# Side-chain chemistry at the interface of a minibinder and RteC

A surface that mixes charged and nonpolar groups poses a matching problem: a binder must cover the hydrocarbon while leaving nearby polar groups paired or open to water. The site considered here, on the bacterial protein RteC, is of this kind, with lysines and arginines lying among aromatic and aliphatic side chains. The binder is a 66-residue design with two helices. All structures and binding changes come from a model that predicts the complex for each variant, and none is measured.

Target sequence: MSLIFWEHHLFASWKKNRLKKTYQRKAILFLESEIDLLKFTFRQTNQLINKNVIPYNSKVYFVPKSQGLGIDSVGEFAVSFELSGQFFNEEGNPAPYIHIAHALEQAFNFTFGDAHKSKERVFKRKPYNLTKALDYLKNLIVRESRKKKMKKDDFVNR

Starting binder: GKEEAKIRLKEVEKEYDELNDDMDEVVKLYEAGDLTEDEFKWFDFMNNALSNRMELEMAILEKMIN

The predicted pose of the binder on its target:
């Protein structure tokens, strides 16, 4: 084996270990308080519901979680809806992102904080993360479809 | 206060941007064959948890500032 092969593996191993340490540091700094932060978010969302009220009382609540959708995931959806050109205001004009984002807040009883910043963060994402929420939802449907086909095939073969 | 929230928001934004860059490097290592499947899954699990947590905190801080 060449020295170039061994040098490559040593550098890759060093970089992998450095990245692991960085992720572990962030986990210590951020993940210990997740439950308390979620409780705070639910209280803030409920306090904001009464602004300019004709009540739309959605019974559906979006709850961010570690292995699923986050706040900016819903921003990714709002951007996608705007880009589709299929969402319109009362005048029949294309709805701008911010109106779609606020509609999603009302439909699912959560807050973006600043929905413009959520859109900015979506477009700052590197390629792997750019459409991660859409890919996640797509994958859920694909897996459920495969699961239903497997149950149907098992029933037929029995 | 608002000033404390603004300071914290900038800190979380910096950590979030760093996380995004770090995950790009993880993907490059994986595509080069320098990570096992289990190692990549660990990084992906952590990236999901951390990004979603940081997004939640930023949303809260952004609301506190407004």
């Amino acid at each position: 084996m060449s020295l170039i092969f061994w040098e490559h593996h040593l550098f890759a191993s060093w970089k992998k270990n450095r990245l692991k340490k960085t992720y572990q540091r962030k986990a210590i700094l951020f993940l210990e308080s997740e439950i308390d932060l979620l409780k705070f978010t639910f209280r803030q969302t409920n306090q904001l519901i009464n602004k300019n009220v004709i009540p739309y009382n959605s019974k559906v609540y979006f709850v961010p979680k570690s292995q699923g959708l986050g706040i900016d995931s819903v921003g990714e959806f709002a951007v996608s809806f705007e880009l589709s050109g299929q969402f319109f205001n009362e005048e029949g004009n294309p709805a701008p992102y911010i109106h779609i984002a606020h509609a999603l807040e009302q439909a699912f009883n959560f807050t973006f904080g600043d929905a413009h910043k959520s859109k900015e963060r979506v477009f700052k994402r590197k390629p792997y993360n750019l459409t991660k929420a859409l890919d996640y939802l797509k994958n859920l449907i694909v897996r459920e479809s495969r699961k239903k086909k497997m149950k149907k095939d098992d029933f037929v073969n029995r | 206060g608002k000033e404390e929230a603004k300071i914290r928001l900038k800190e979380v934004e910096k950590e979030y941007d760093e996380l995004n860059d770090d995950m790009d490097e993880v993907v490059k290592l994986y595509e080069a064959g320098d990570l096992t499947e289990d190692e990549f899954k660990w990084f992906d699990f952590m990236n999901n948890a951390l990004s979603n947590r940081m997004e939640l905190e930023m949303a809260i801080l952004e609301k506190m500032i407004n």

Each step mutates the reference, meaning the best design so far, and is compared with it. Mutations always refer to binder positions.

## 1. A49N, L50F and M58I

In the binder's second helix, Ala49 lies against target Leu31 and Ser66, with a backbone hydrogen bond to the latter. Binder Leu50 touches target Lys26 and Leu31, and binder Met58 touches target Arg121. With A49N, L50F and M58I, the predicted hold on the target loosens.

Asn49 retains only packing against Ser66, Phe50 spreads over target Tyr23, Lys26, Ala27 and Phe30, and Ile58 scarcely reaches Arg121. The added bulk may fit poorly, but no single mutation can be blamed. The starting design remains the reference.

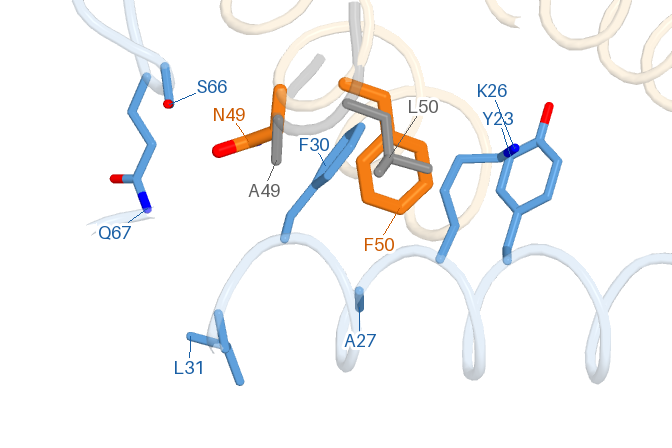
Binder mutations L50F and A49N near target Tyr23, Lys26, Phe30, Leu31 and Ser66, with old side chains in gray, new ones in orange and target residues in blue. Dashes in these pictures mark polar contacts in a single prediction; the description keeps to bonds found in a majority of the models.

## 2. Y16F, L29F and N47L

Binder Tyr16 rests against target Arg121, binder Leu29 meets target Ala12, Lys15 and Lys16, and binder Asn47 hydrogen-bonds to target Asn129. Here Y16F, L29F and N47L sharply lower predicted binding.

The model cannot place this variant reliably, so its contacts are unknown. Leucine cannot reproduce the asparagine's hydrogen bond, and phenylalanine may crowd position 29, but both explanations are conjecture. The mutations are discarded.

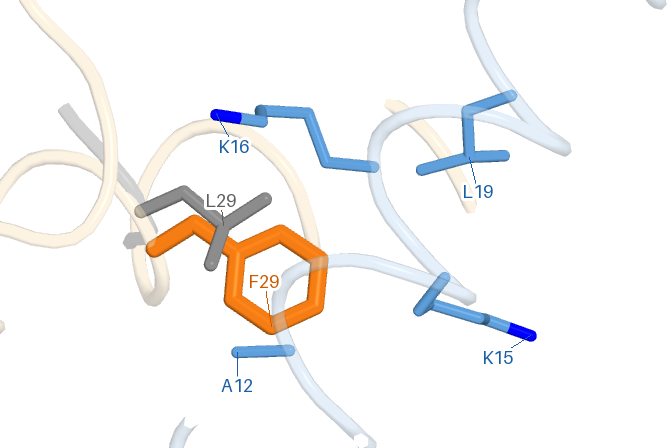
Binder L29F beside target Ala12, Lys15, Lys16 and Leu19.

## 3. R53A

Binder Arg53, in the second helix, stretches across target Phe30, Leu31, Glu34 and Leu37, and hydrogen-bonds to target Ser33 and the Phe30 backbone. The binder is altered by R53A, and its predicted grip is thereby tightened.

Ala53 touches only Glu34, while binder Leu50 gains contact with target Tyr23 and Ala27. A long, charged side chain is costly to immobilize and strip of water on a largely nonpolar patch, and removing it may let the helix seat better. R53A is carried forward in the new reference.

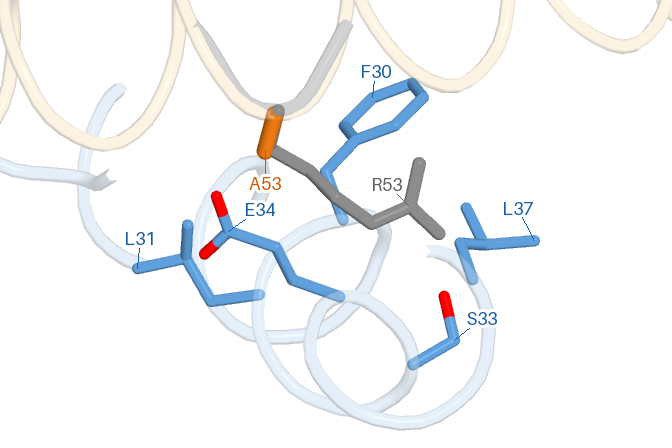
Binder R53A with target Phe30, Leu31, Ser33, Glu34 and Leu37.

## 4. F43I

Early in the second helix, binder Phe43 covers target Leu19, Lys20 and Tyr23. The F43I variant is predicted to bind more weakly than the reference.

Ile43 reaches only Tyr23, and binder Glu15 loses its salt bridge to target Arg25. The broad ring probably spans the leucine and the hydrocarbon stem of the lysine in a way that a shorter, branched side chain cannot. Phe43 stays.

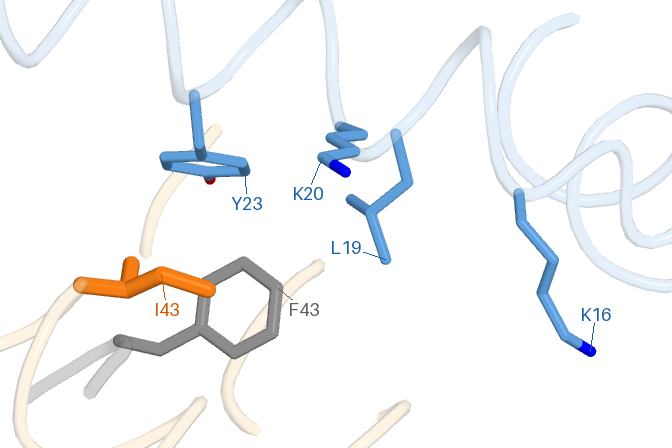
Binder F43I with target Lys16, Leu19, Lys20 and Tyr23.

## 5. E39Q

Binder Glu39, near the start of the second helix, lies along target Lys16 and forms a salt bridge with it. What E39Q does to binding, in the model, is weaken it.

Gln39 hardly contacts the lysine. Because glutamine has nearly the shape of glutamate, the result points to the negative charge as the useful feature. The reference keeps Glu39.

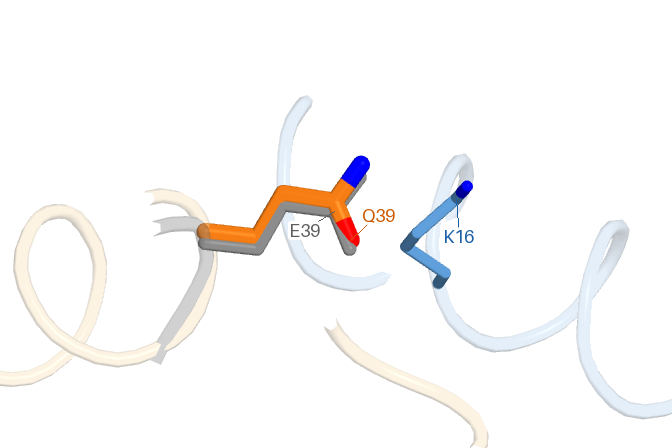
Binder E39Q beside target Lys16.

## 6. E15S, E18Q and E55S

In the first helix, binder Glu15 and Glu18 both form salt bridges with target Arg25 and Lys26. In the second, binder Glu55 pairs with target Arg125 and hydrogen-bonds to the backbone of target Ile71 and Asp72, despite the aspartate's like charge. The predicted interaction between the target and the E15S/E18Q/E55S variant suffers greatly.

Ser15 keeps a backbone hydrogen bond to Lys26 and contact with target Phe30, Gln18 only grazes Lys26, and Ser55 merely touches Asp72. Losing these salt bridges and the Glu55 hydrogen bonds is the likely cause, although each mutation's share is unknown. None is retained.

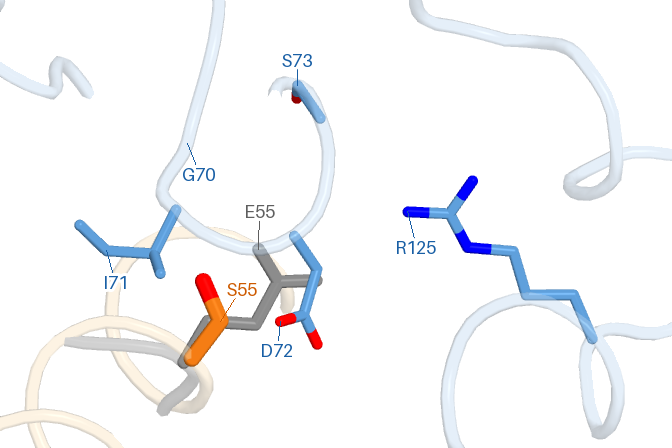
Binder E55S with target Gly70, Ile71, Asp72, Ser73 and Arg125.

## 7. N47D

Binder Asn47, in the second helix, hydrogen-bonds to target Asn129. With N47D, the computed hold on the target is essentially unchanged.

Asp47 preserves that bond and adds packing and a hydrogen bond with target Tyr23. Meanwhile, binder Asn20 loses its bonds to the backbone of target Lys124 and Lys126, so gains and losses may cancel. The reference still carries R53A alone.

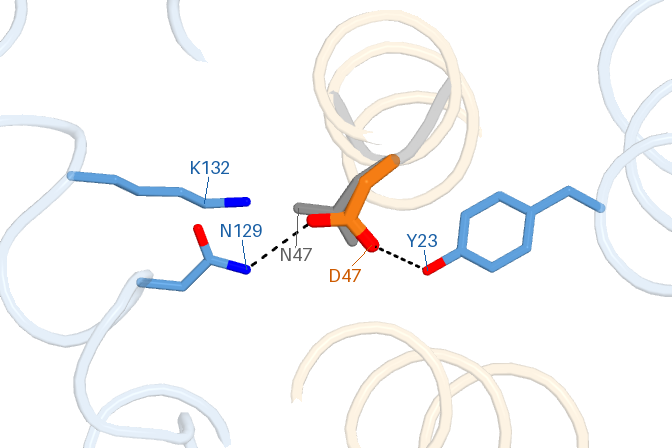
Binder N47D with target Tyr23, Asn129 and Lys132.

## 8. V12Y

In the first helix, binder Val12 sits against target Phe30. Here V12Y lowers predicted binding.

Tyr12 instead touches target Leu29 and hydrogen-bonds to target Glu32, and binder Glu15 also loses contact with Phe30. The large ring seems unable to occupy the valine's place, and its new hydrogen bond apparently does not compensate. Val12 is kept.

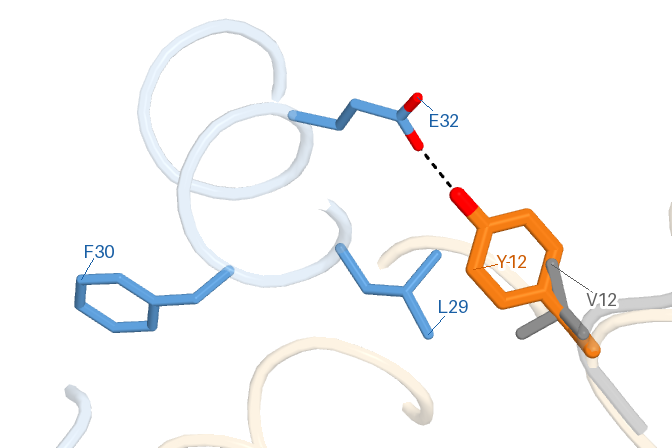
Binder V12Y with target Leu29, Phe30 and Glu32.

## 9. N47D, L50I and A59S

Along the second helix, binder Asn47 bonds to target Asn129, binder Leu50 touches target Tyr23, Lys26, Ala27 and Leu31, and binder Ala59 meets target Ile71. The binder is altered by N47D, L50I and A59S, and its modelled grip is thereby tightened.

Asp47 again bonds to Tyr23 and Asn129, Ile50 keeps the leucine's partners except Leu31, and Ser59 stays against Ile71. Binder Ala53 now reaches target Phe30, which suggests a closer fit. Since N47D alone is neutral, the gain presumably requires L50I, A59S or both, perhaps together with the aspartate. All three join R53A in the new reference.

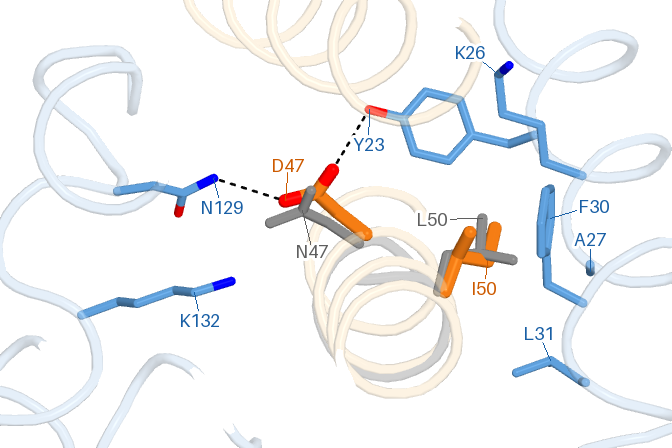
Binder L50I and N47D with target Tyr23, Lys26, Ala27, Leu31 and Asn129.

## 10. E62K

Near the end of the second helix, binder Glu62 contacts target Gly113, Asp114 and Lys117, hydrogen-bonds to the Asp114 backbone and forms a salt bridge with target Arg121. The E62K variant is predicted to be a far weaker binder than the reference.

Lys62 finds a salt bridge with Asp114 but gives up Lys117 and Arg121. Binder Glu13 and Asp17 also lose their bridges to target Lys117 and Lys124, respectively. A positive charge beside this basic stretch probably disturbs the wider network of ion pairs. Glu62 is retained.

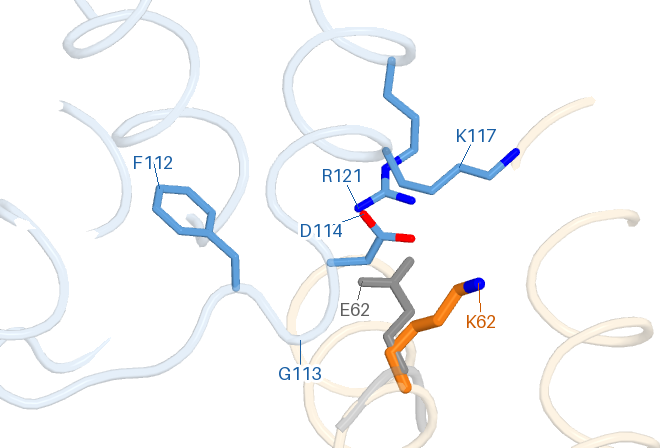
Binder E62K with target Gly113, Asp114, Lys117 and Arg121.

## 11. F45N

Binder Phe45, in the second helix, touches Gln67 in a target loop and hydrogen-bonds to it through its own backbone. What F45N does to predicted binding is leave it about as it is.

Asn45 makes the same contacts. A backbone hydrogen bond needs no particular side chain, so the ring appears dispensable. The reference is unchanged.

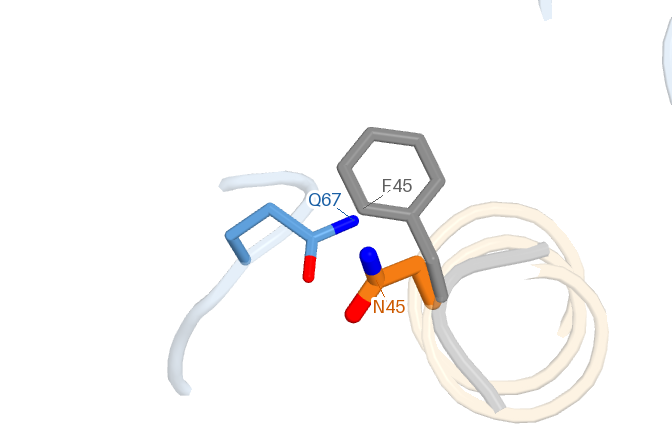
Binder F45N beside target Gln67.

## 12. M23F

In the first helix, binder Met23 lies against target Tyr128 and makes a backbone hydrogen bond to target Tyr23. The computed interaction between the target and the M23F variant is largely unaffected.

Phe23 keeps both contacts and also reaches target Asn129, but binder Asp44 loses its hydrogen bond and packing with Tyr128. The ring may simply trade one interaction for another. Met23 stays.

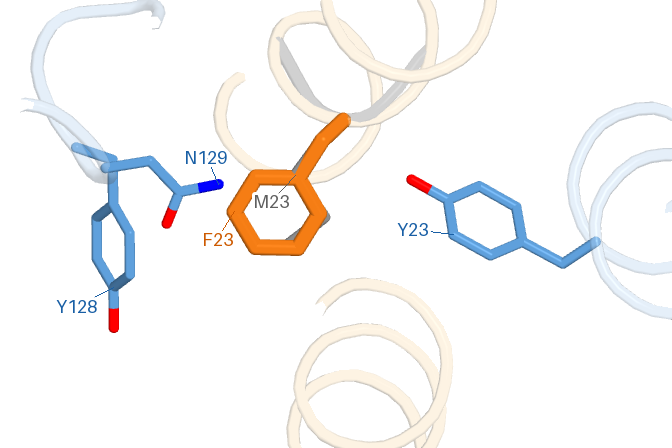
Binder M23F with target Tyr23, Tyr128 and Asn129.

## 13. F45M

The reference still has Phe45, with its packing and backbone hydrogen bond to target Gln67. With F45M, the predicted hold on the target remains about the same.

Met45 preserves both interactions. Aromatic, polar and flexible nonpolar side chains thus perform alike here, consistent with a contact that relies mainly on the main chain. The mutation is not adopted.

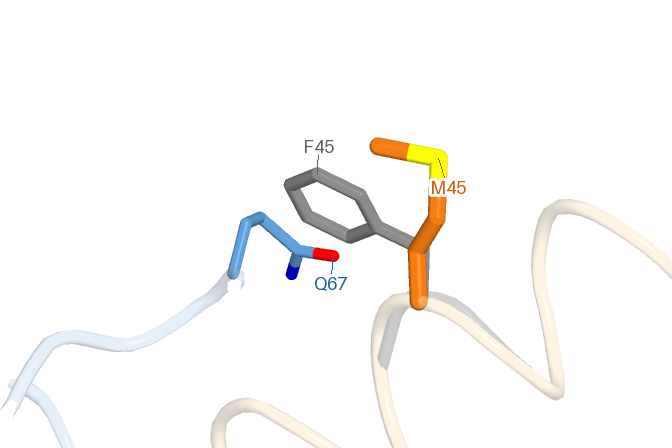
Binder F45M beside target Gln67.

## 14. N52A

Midway along the second helix, binder Asn52 hydrogen-bonds to the backbone of target Lys65 and Gly68 and touches target Gly70. Here N52A lowers computed binding.

Ala52 only brushes target Glu34, Lys65 and Ser66. A methyl group cannot satisfy the loop's exposed peptide groups, so the amide probably serves as an anchor. New bonds from binder Asp44 and Asn48 to target Lys132 evidently do not replace it. Asn52 is kept.

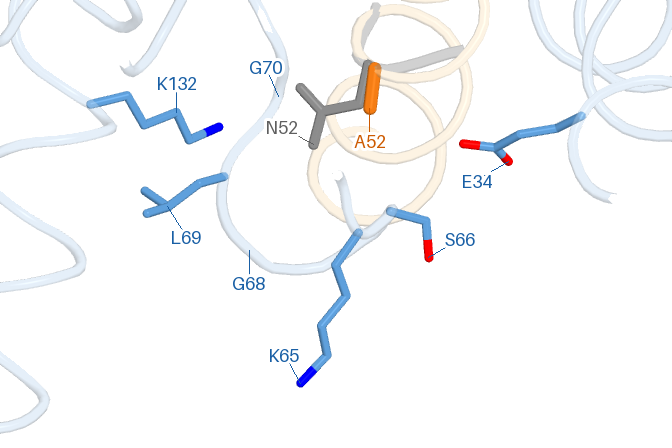
Binder N52A with target Glu34, Lys65, Ser66, Gly68 and Gly70.

## 15. D24G

Binder Asp24, in the first helix, touches target Lys126 without forming a salt bridge. The binder is altered by D24G, and its predicted grip is kept much as it was.

Gly24 makes little contact with the lysine. Binder Asp21 already supplies the salt bridge to Lys126, which may make Asp24 redundant. The reference stands.

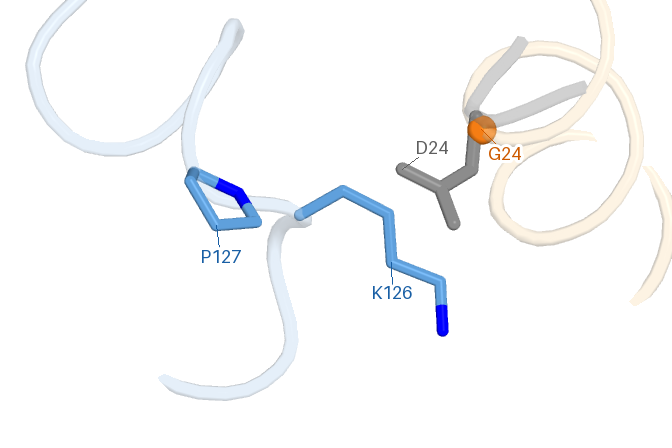
Binder D24G with target Lys126 and Pro127.

## 16. Y16H, F40D and E55K

Binder Tyr16 rests against target Arg121, binder Phe40 meets target Tyr128, and binder Glu55 bonds to the backbone of target Ile71 and Asp72. The Y16H/F40D/E55K variant is predicted to bind far more weakly than the reference.

None of the new residues holds a stable contact with the target, and binder Glu13, Asp17 and Asp21 lose their salt bridges. Lysine cannot accept hydrogen bonds as glutamate does, and the other mutations remove aromatic packing, but these possible causes cannot be separated. The variant is discarded.

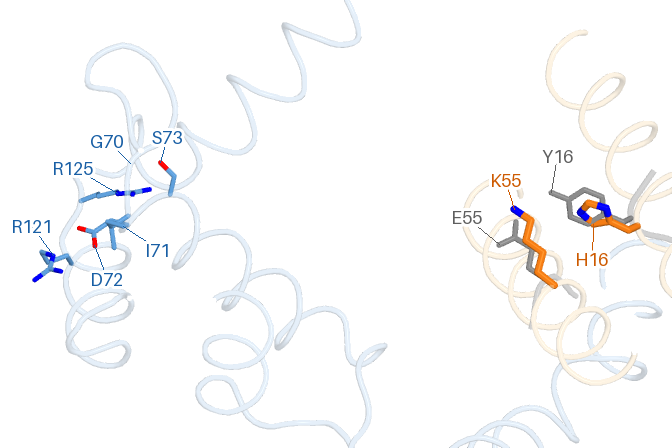
Binder E55K and Y16H with target Ile71, Asp72, Arg121 and Arg125.

## The resulting design

The best design is the reference from step 9, carrying N47D, L50I, R53A and A59S. It is predicted to bind far better than the starting design, and its interface is modelled with confidence.

Final binder: GKEEAKIRLKEVEKEYDELNDDMDEVVKLYEAGDLTEDEFKWFDFMDNAISNAMELEMSILEKMIN

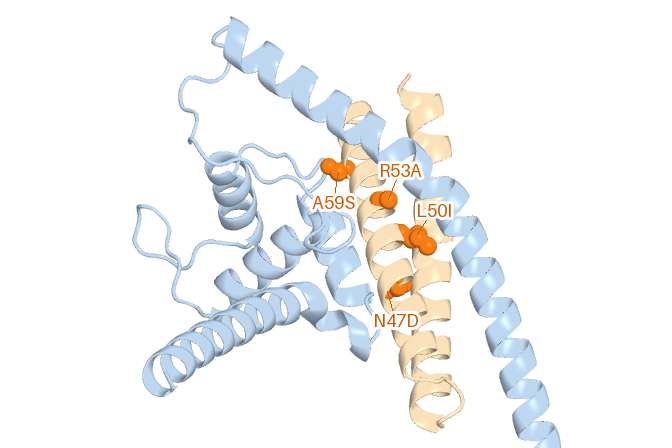
The final complex, with the target in pale blue, the binder in pale orange and the side chains that differ from the start as orange spheres.

## What the predictions favor against RteC

The predictions favor acidic binder residues paired with the target's basic ones, most clearly Glu39 with Lys16 and Glu62 with Arg121. Binder Glu15, Glu18 and Glu55 also appear worth keeping, though the evidence comes only from combined mutations. Polar anchoring is favored too, notably an amide at binder position 52 for the backbone of target Lys65 and Gly68. At position 47, either asparagine or aspartate can bond to target Asn129.

Nonpolar contacts depend on size. The model prefers an aromatic ring at binder position 43 over target Leu19, Lys20 and Tyr23, but compact side chains near target Phe30: valine at 12 and alanine at 53. Ile50 and Ser59 are supported only as part of a combination. Binder positions 23, 24 and 45 tolerate the substitutions tried.

The changes to avoid are neutralizing or reversing paired acids, removing the amide at position 52, shrinking the ring at 43 and crowding the patch around target Phe30. An added contact does not by itself improve predicted binding, since it often comes with a loss elsewhere.